# Designing a nanobody against IscA

The target is the Fe-S cluster assembly iron-binding protein IscA from Nonomuraea.

Target sequence: MLTLTADAVAAIRDLTTQPETPPDTGLRIAASSTNGSGSSLELSVSGGPHPDDLILEPEGVRVYLEPAAASFLNDKTLDAEIEDDRPSFRIIPQT

Starting nanobody, numbered sequentially along the chain: EVQLVESGGGLVQPGGSLRLSCAASGFTLSSYYNSWVRQAPGKGLEWIGRINKDGTAKYNPSLKSLVTISRDNSKNTLYLQMNSLRAEDTATYYCARVIYNERNGFYVMDIWGQGTTVTVSS

This is the structural model for those sequences.
Amino acid sequence: MLTLTADAVAAIRDLTTQPETPPDTGLRIAASSTNGSGSSLELSVSGGPHPDDLILEPEGVRVYLEPAAASFLNDKTLDAEIEDDRPSFRIIPQT
Amino acid sequence: EVQLVESGGGLVQPGGSLRLSCAASGFTLSSYYNSWVRQAPGKGLEWIGRINKDGTAKYNPSLKSLVTISRDNSKNTLYLQMNSLRAEDTATYYCARVIYNERNGFYVMDIWGQGTTVTVSS
């Protein structure tokens, strides 16, 4: 199961709860196809889930996972930090 | 397959210098942003710096005077030059592929190397 650090939750909250954003805005994570150990992920701000997305609501923020991304992220932690005054998301193995 | 492999770590004396390498395969480094990060034992990840697609680098202000990031596009290899090393620079050093989301203004480190360990000790 994907886990999020407190810093990741805070970063997502900052990106998705601005006054001008739609009420269902969340961070969406989708996967690119991959052959072997390396995977590419696409993280974006989305106004809502796609039809088959898994929905997580850690501490009230919305995270939407494309099914392939959810499988890849099952043993991962999403972390974030400020890098050059911008959020930088990091996908880290859980052990 | 897409891969990053760091090398060049080892034991170095305080005040010494070291150059780390990060060889990329399965993708072209200059088509992405690339970063170096490090993790000291028992600590969190610390961002060192990033090199943009055009070769312009930006650094963590606390490390700026000690490090230089460069890229050799003909060898598809990223470098980290470190000078005046101190015991506190002991860490595992990682390179990462970075995507910048222009619409939303954030970075994503999506591909990581295995890391190379630098120990600074007398």

Every structure and every effect on binding described here is a computed prediction, not a measurement.

1. With aspartate in place of Ser35 in the binder's CDR1, predicted binding falls sharply. The serine only grazes target Glu83, and the candidate has no reliable bound arrangement. A plausible cause is repulsion between the new carboxylate and that glutamate. The starting design remains the running best.

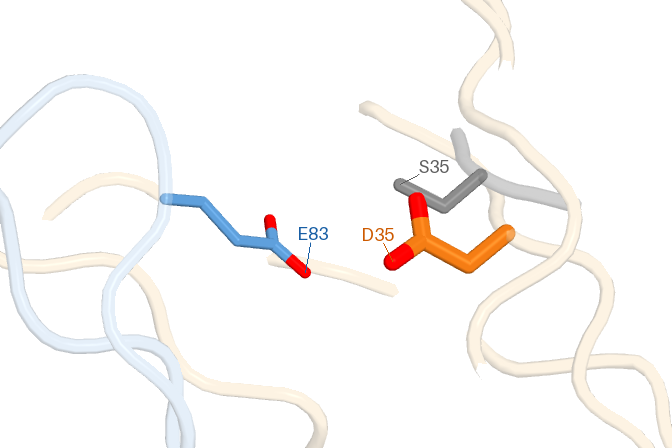
Aspartate in place of Ser35 near target Glu83, with the old side chain gray, the new one orange and the target blue. The close-ups each come from a single predicted structure, whose polar contacts are dashed; the discussion ignores those that don't recur across predictions.

2. Here phenylalanine in place of both Leu29 and Tyr107, serine in place of Lys58 and glutamate in place of Met109 keep predicted binding steady. Position 29 makes no lasting contact, Ser58 trades a salt bridge to target Asp84 for a hydrogen bond, and Phe107 loses contact with target Arg86 and Pro87. Glu109 gains a salt bridge to target Arg90 and a backbone bond to Ile91, but approaches the like charge of target Glu83. Gains and losses may cancel, and nothing is kept.

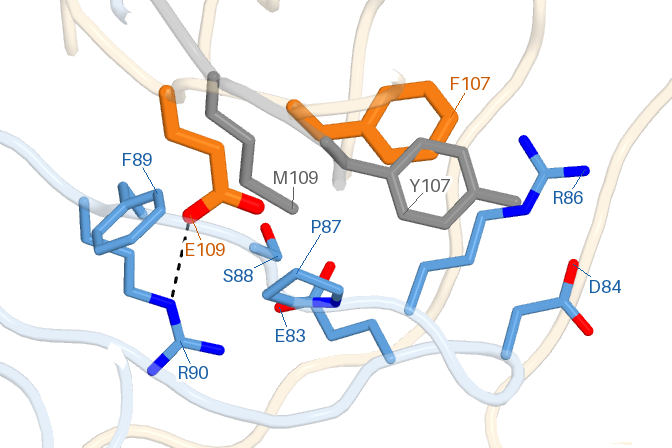
Glutamate in place of Met109 and phenylalanine in place of Tyr107, with target Glu83, Arg86 and Arg90.

3. In short, lysine in place of Arg50 in CDR2 is expected to bind far worse. The arginine forms salt bridges with target Glu83 and Asp84, whereas the lysine candidate cannot be placed with confidence and is dropped. Since the charge is conserved, arginine's broad guanidinium group is probably what allows it to engage both acids.

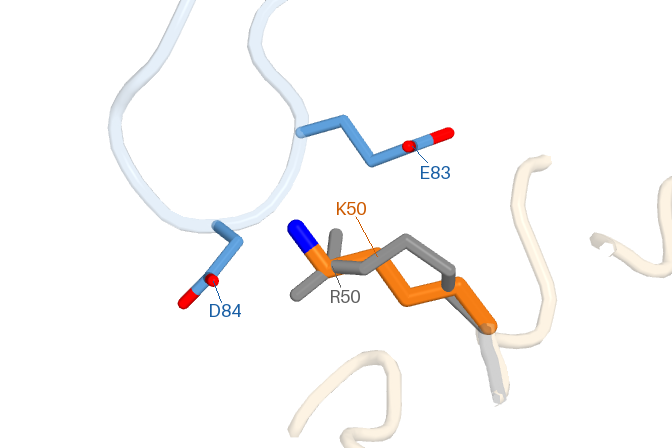
Lysine in place of Arg50, laid onto the earlier design's pose, with target Glu83 and Asp84.

4. The candidate with tyrosine in place of Asn104 in CDR3 is compared with the running best. Its predicted binding is better, and it takes over. Both residues rest against target Val45, but this model loses the hydrogen bonds from binder positions 101, 104 and 105 to target Leu43, Val45 and Arg86. An aromatic ring may cover the nonpolar valine better, though the contacts alone do not explain the gain.

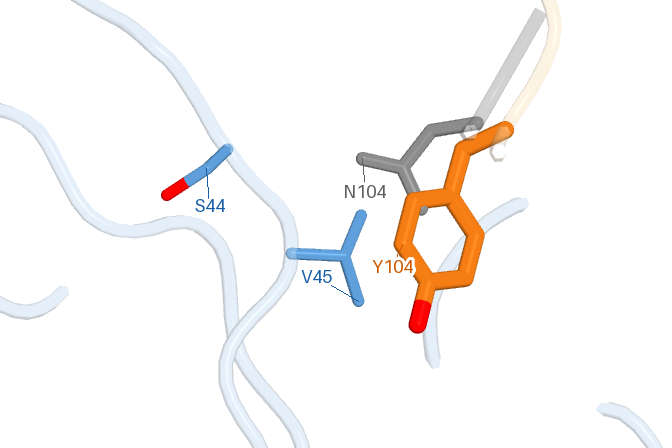
Tyrosine in place of Asn104, with target Ser44 and Val45.

5. Checked in silico, lysine in place of Met109 in CDR3 looks like an upgrade, and it is carried forward. Like methionine, lysine lies against target Arg90 and pairs its backbone with Phe89. It adds a salt bridge to target Glu83, a hydrogen bond to Ser88 and a backbone bond to Ile91. Elsewhere, binder Val2 meets target Gly38, and binder Asn101 regains its bond to target Leu43. Lysine seems to suit the site because its long chain preserves packing while its tip complements the acid.

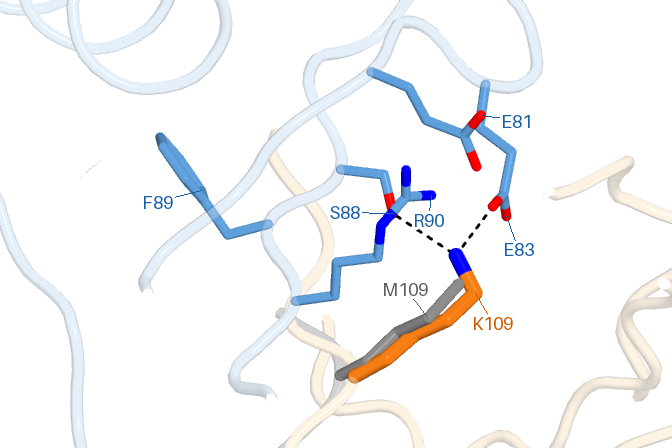
Lysine in place of Met109, with target Glu83, Ser88, Phe89 and Arg90.

6. With phenylalanine in place of Tyr107 in CDR3, modelled binding stays level. Either ring lies against target Arg86 and Ser88, and the backbone bonds to target Pro87 and Phe89 persist. The hydroxyl appears dispensable, but the running best retains tyrosine.

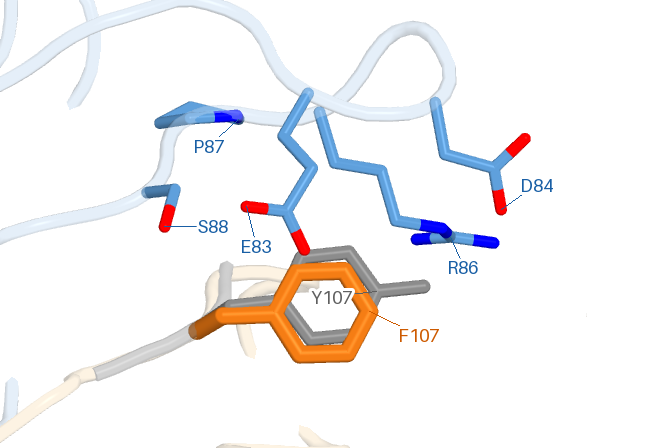
Phenylalanine in place of Tyr107, with target Arg86, Pro87 and Ser88.

7. Here isoleucine in place of Leu29, asparagine in place of Tyr104, tyrosine in place of Gly105 and methionine in place of Lys109 lower predicted binding. Methionine gives up the bonds to target Glu83, Ser88 and Ile91. Asn104 lacks a hydrogen bond to target Val45 that tyrosine makes in the running best. Tyr105 settles against target Arg86 while binder Tyr100 loses hold of it, and position 29 stays out of contact. Undoing both earlier gains is the likely cause, though no change is isolated and none is kept.

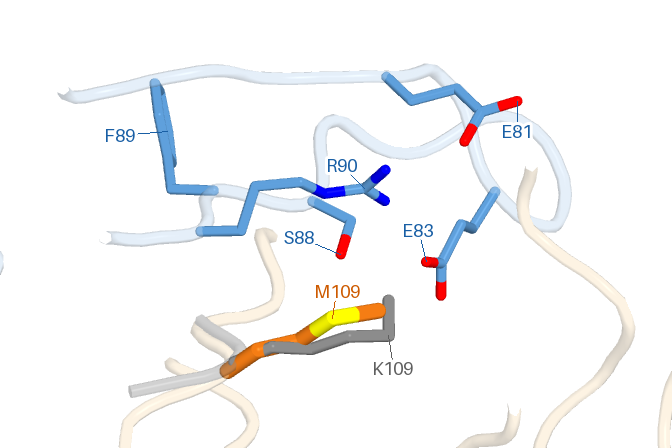
Methionine in place of Lys109, with target Glu83, Ser88, Phe89 and Arg90.

8. The short prediction for isoleucine in place of Gly26 in CDR1 is no change in binding. The glycine's backbone hydrogen bond to target Gly38 gives way to a glancing contact with target Gly36. That bond to a target loop apparently contributes little, and glycine stays.

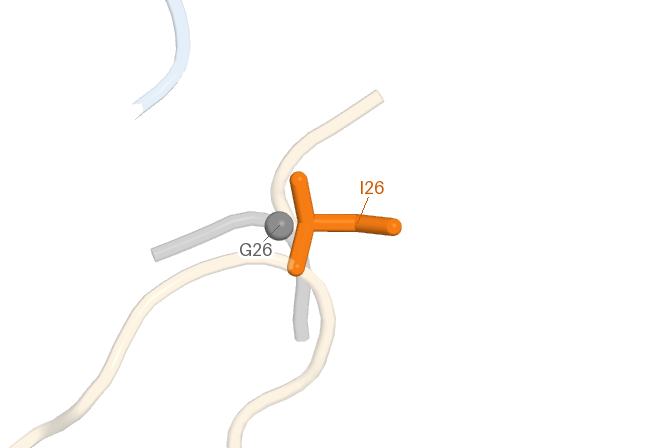
Isoleucine in place of Gly26, with no target residue close enough to draw.

9. The candidate with threonine in place of Ala57 in CDR2 is weighed against the running best. Its computed binding is equivalent. Neither residue holds a contact with the target, so the added hydroxyl and methyl have no evident partner. The change is set aside.

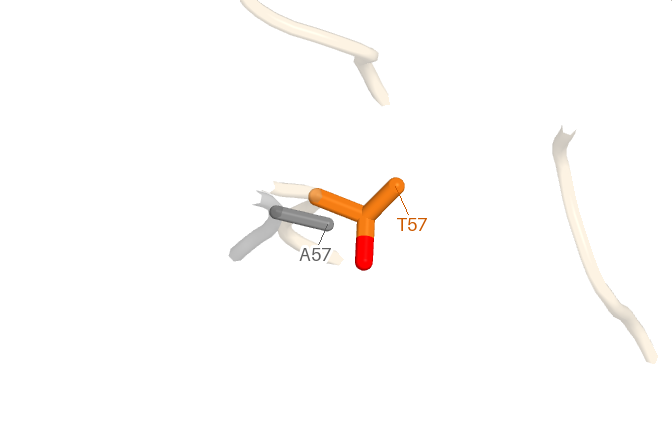
Threonine in place of Ala57, with no target residue near enough to show.

10. Checked in silico, serine in place of Lys58 in CDR2 looks like a wash and is not adopted. Lysine lies against target Asp84 and forms a salt bridge with it, while serine scarcely reaches it. The bridge may be expendable because binder Arg50 already pairs with that acid.

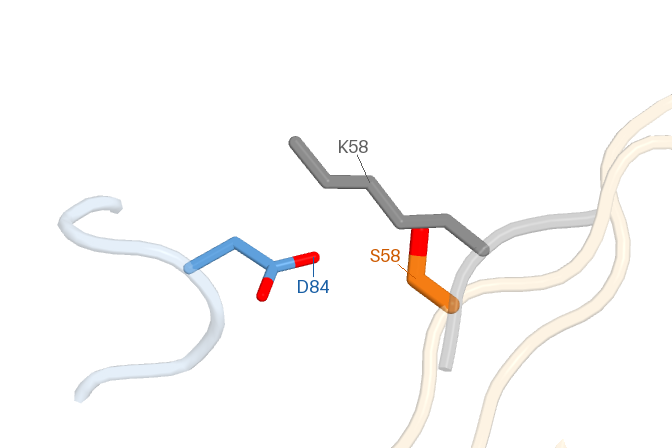
Serine in place of Lys58, with target Asp84.

11. With leucine in place of Ile99 in CDR3, predicted binding stays level. Isoleucine skims target Ser40 and Leu41, and leucine skims only the latter. Binder Tyr100 also loses its packing against target Arg86. Both isomers seem too lightly engaged for their branching to matter, and isoleucine stays.

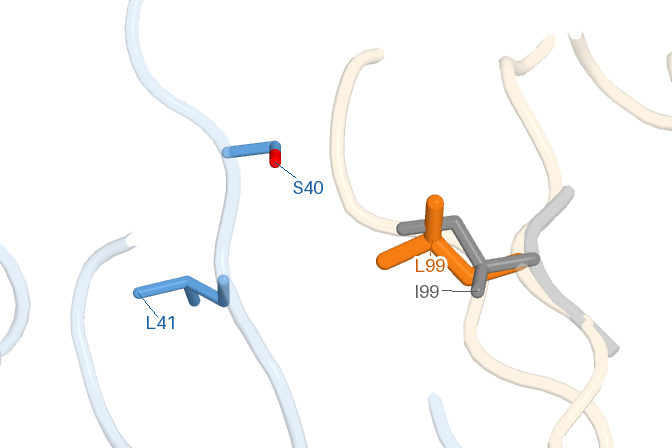
Leucine in place of Ile99, with target Ser40 and Leu41.

12. Here glutamate in place of Lys109 lowers modelled binding and is discarded. The backbone bonds to target Phe89 and Ile91 survive, and a salt bridge forms with target Arg90. However, the bonds to target Glu83 and Ser88 vanish, leaving a negative charge near Glu83. With both an acid and a base within reach, this position appears better served by pairing with the acid.

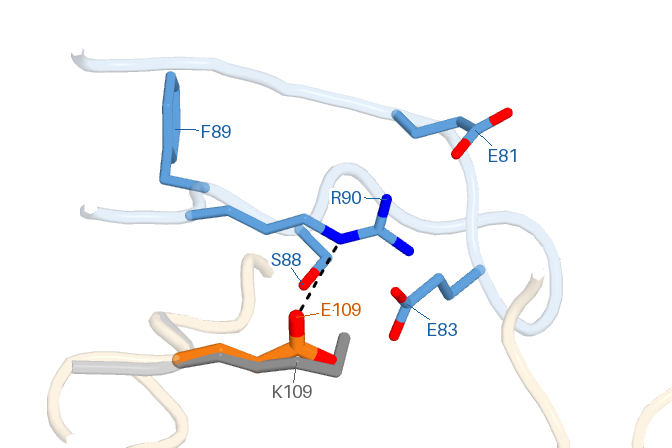
Glutamate in place of Lys109, with target Glu83, Ser88, Phe89 and Arg90.

13. In brief, phenylalanine in place of Leu29, glycine in place of Asp54, serine in place of Lys58 and leucine in place of Ile99 are together expected to improve binding. All four enter the running best. Positions 29 in CDR1 and 54 in CDR2 have no stable target contact before or after. Ser58 replaces the salt bridge to target Asp84 with a hydrogen bond, Leu99 just brushes target Leu41, and binder Tyr100 stops packing against target Arg86. These contacts do not explain the gain. Altered loop shape or the removal of a negative charge might help, but no single change can be credited.

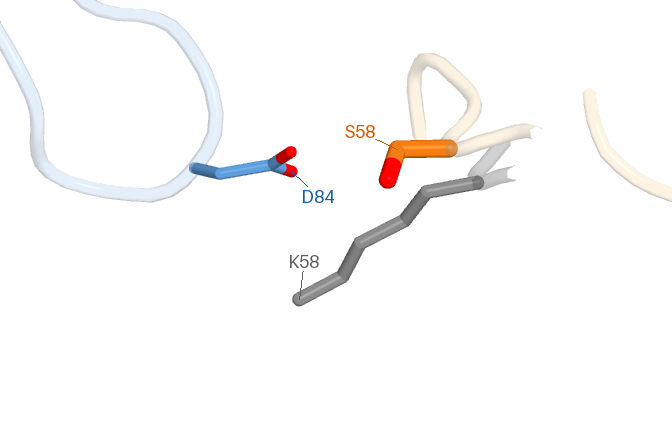
Serine in place of Lys58, shown beside target Asp84.

14. The candidate with tyrosine in place of Gly105 in CDR3 is set against the running best. Its predicted binding is about the same. Glycine hardly meets target Arg86 and Pro87, whereas the ring rests on Arg86. The added packing may be offset by lost backbone freedom, and glycine is retained.

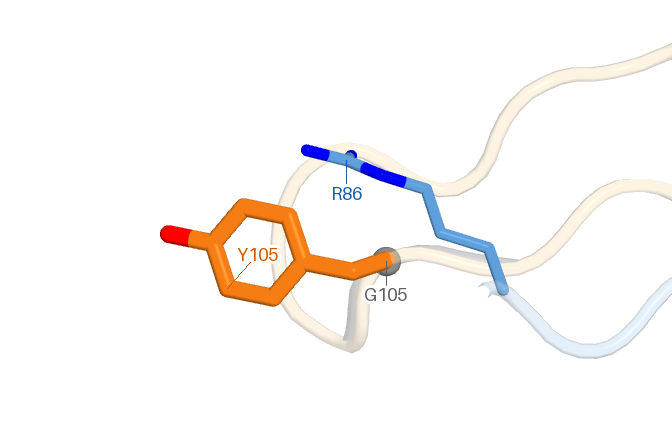
Tyrosine in place of Gly105, with target Arg86.

15. Checked in silico, leucine in place of Gly26, phenylalanine in place of Tyr104, lysine in place of Tyr107 and tyrosine in place of Lys109 look like a severe downgrade. Position 26 remains marginal, and Phe104 lies against target Ser44 and Val45 without the former hydrogen bond. Lys107 keeps its backbone bonds but loses the packing against target Arg86 and Ser88, and the arginine may repel it. Tyr109 offers target Glu83 a hydrogen bond instead of a salt bridge and loses the bond to Ser88, while binder Trp47 also slips off Glu83. The losses at 107 and 109 are plausible causes, though the changes cannot be separated. All are dropped.

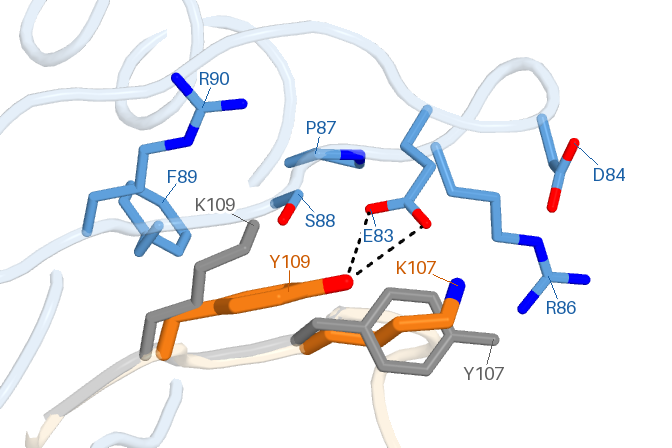
Tyrosine in place of Lys109 and lysine in place of Tyr107, with target Glu83, Arg86, Ser88 and Arg90.

16. With phenylalanine in place of Tyr107, now in the current running best, predicted binding again stays level. Packing against target Arg86 and Ser88 and backbone pairing with Pro87 and Phe89 are unchanged. This again suggests that the ring matters more than its hydroxyl, and tyrosine stays.

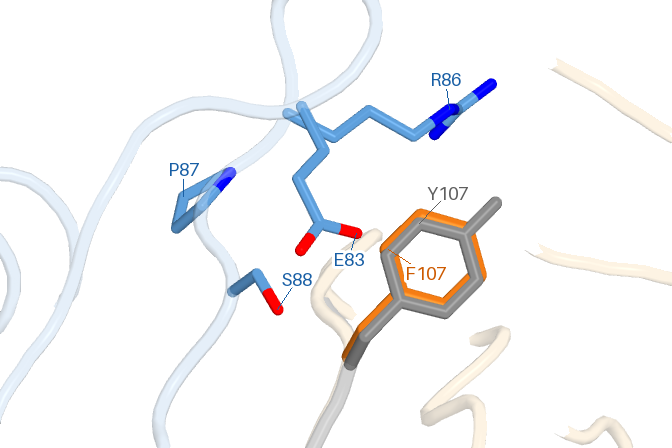
Phenylalanine in place of Tyr107, with target Glu83, Arg86, Pro87 and Ser88.

The overall best is candidate 13, which differs from the start by Phe29, Gly54, Ser58, Leu99, Tyr104 and Lys109. Its interface is modelled with confidence, and it is predicted to bind far better than the starting nanobody.

Final sequence: EVQLVESGGGLVQPGGSLRLSCAASGFTFSSYYNSWVRQAPGKGLEWIGRINKGGTASYNPSLKSLVTISRDNSKNTLYLQMNSLRAEDTATYYCARVLYNERYGFYVKDIWGQGTTVTVSS

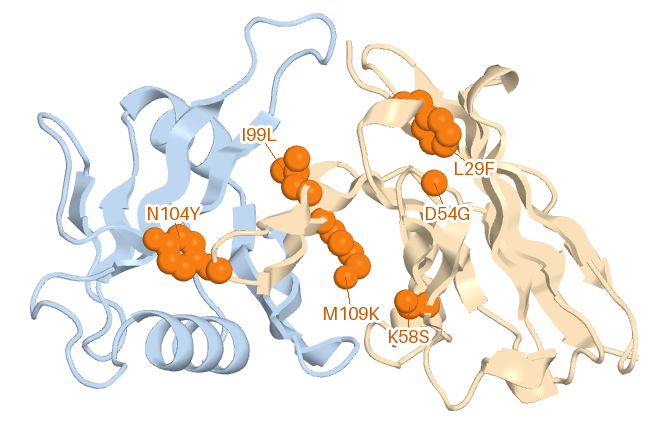
The whole final complex, with the target pale blue, the binder pale orange and the side chains that differ from the start as orange spheres.

Against this target, the predictions favor a CDR3 that pairs its backbone, through positions 107 and 109, with the target strand at Pro87, Phe89 and Ile91. They also favor positive charge around target Glu83 and Asp84, specifically arginine at binder position 50 and lysine at 109, while serine suffices at 58.

Aromatic residues are favored alongside: tyrosine at 104 against target Val45, and tyrosine or phenylalanine at 107 against target Arg86 and Ser88. Binder Phe106 covers the target's hydrophobic Leu15, Leu43, Pro87 and Phe89, and binder Leu45, Trp47, Val108 and Trp112 add packing, although no candidate varies these five.

The predictions argue against an acid at 35 or 109, against lysine at 50 and, less certainly, against lysine at 107 combined with tyrosine at 109. The single changes tried at the peripheral positions 26, 57, 99 and 105 bring no predicted benefit.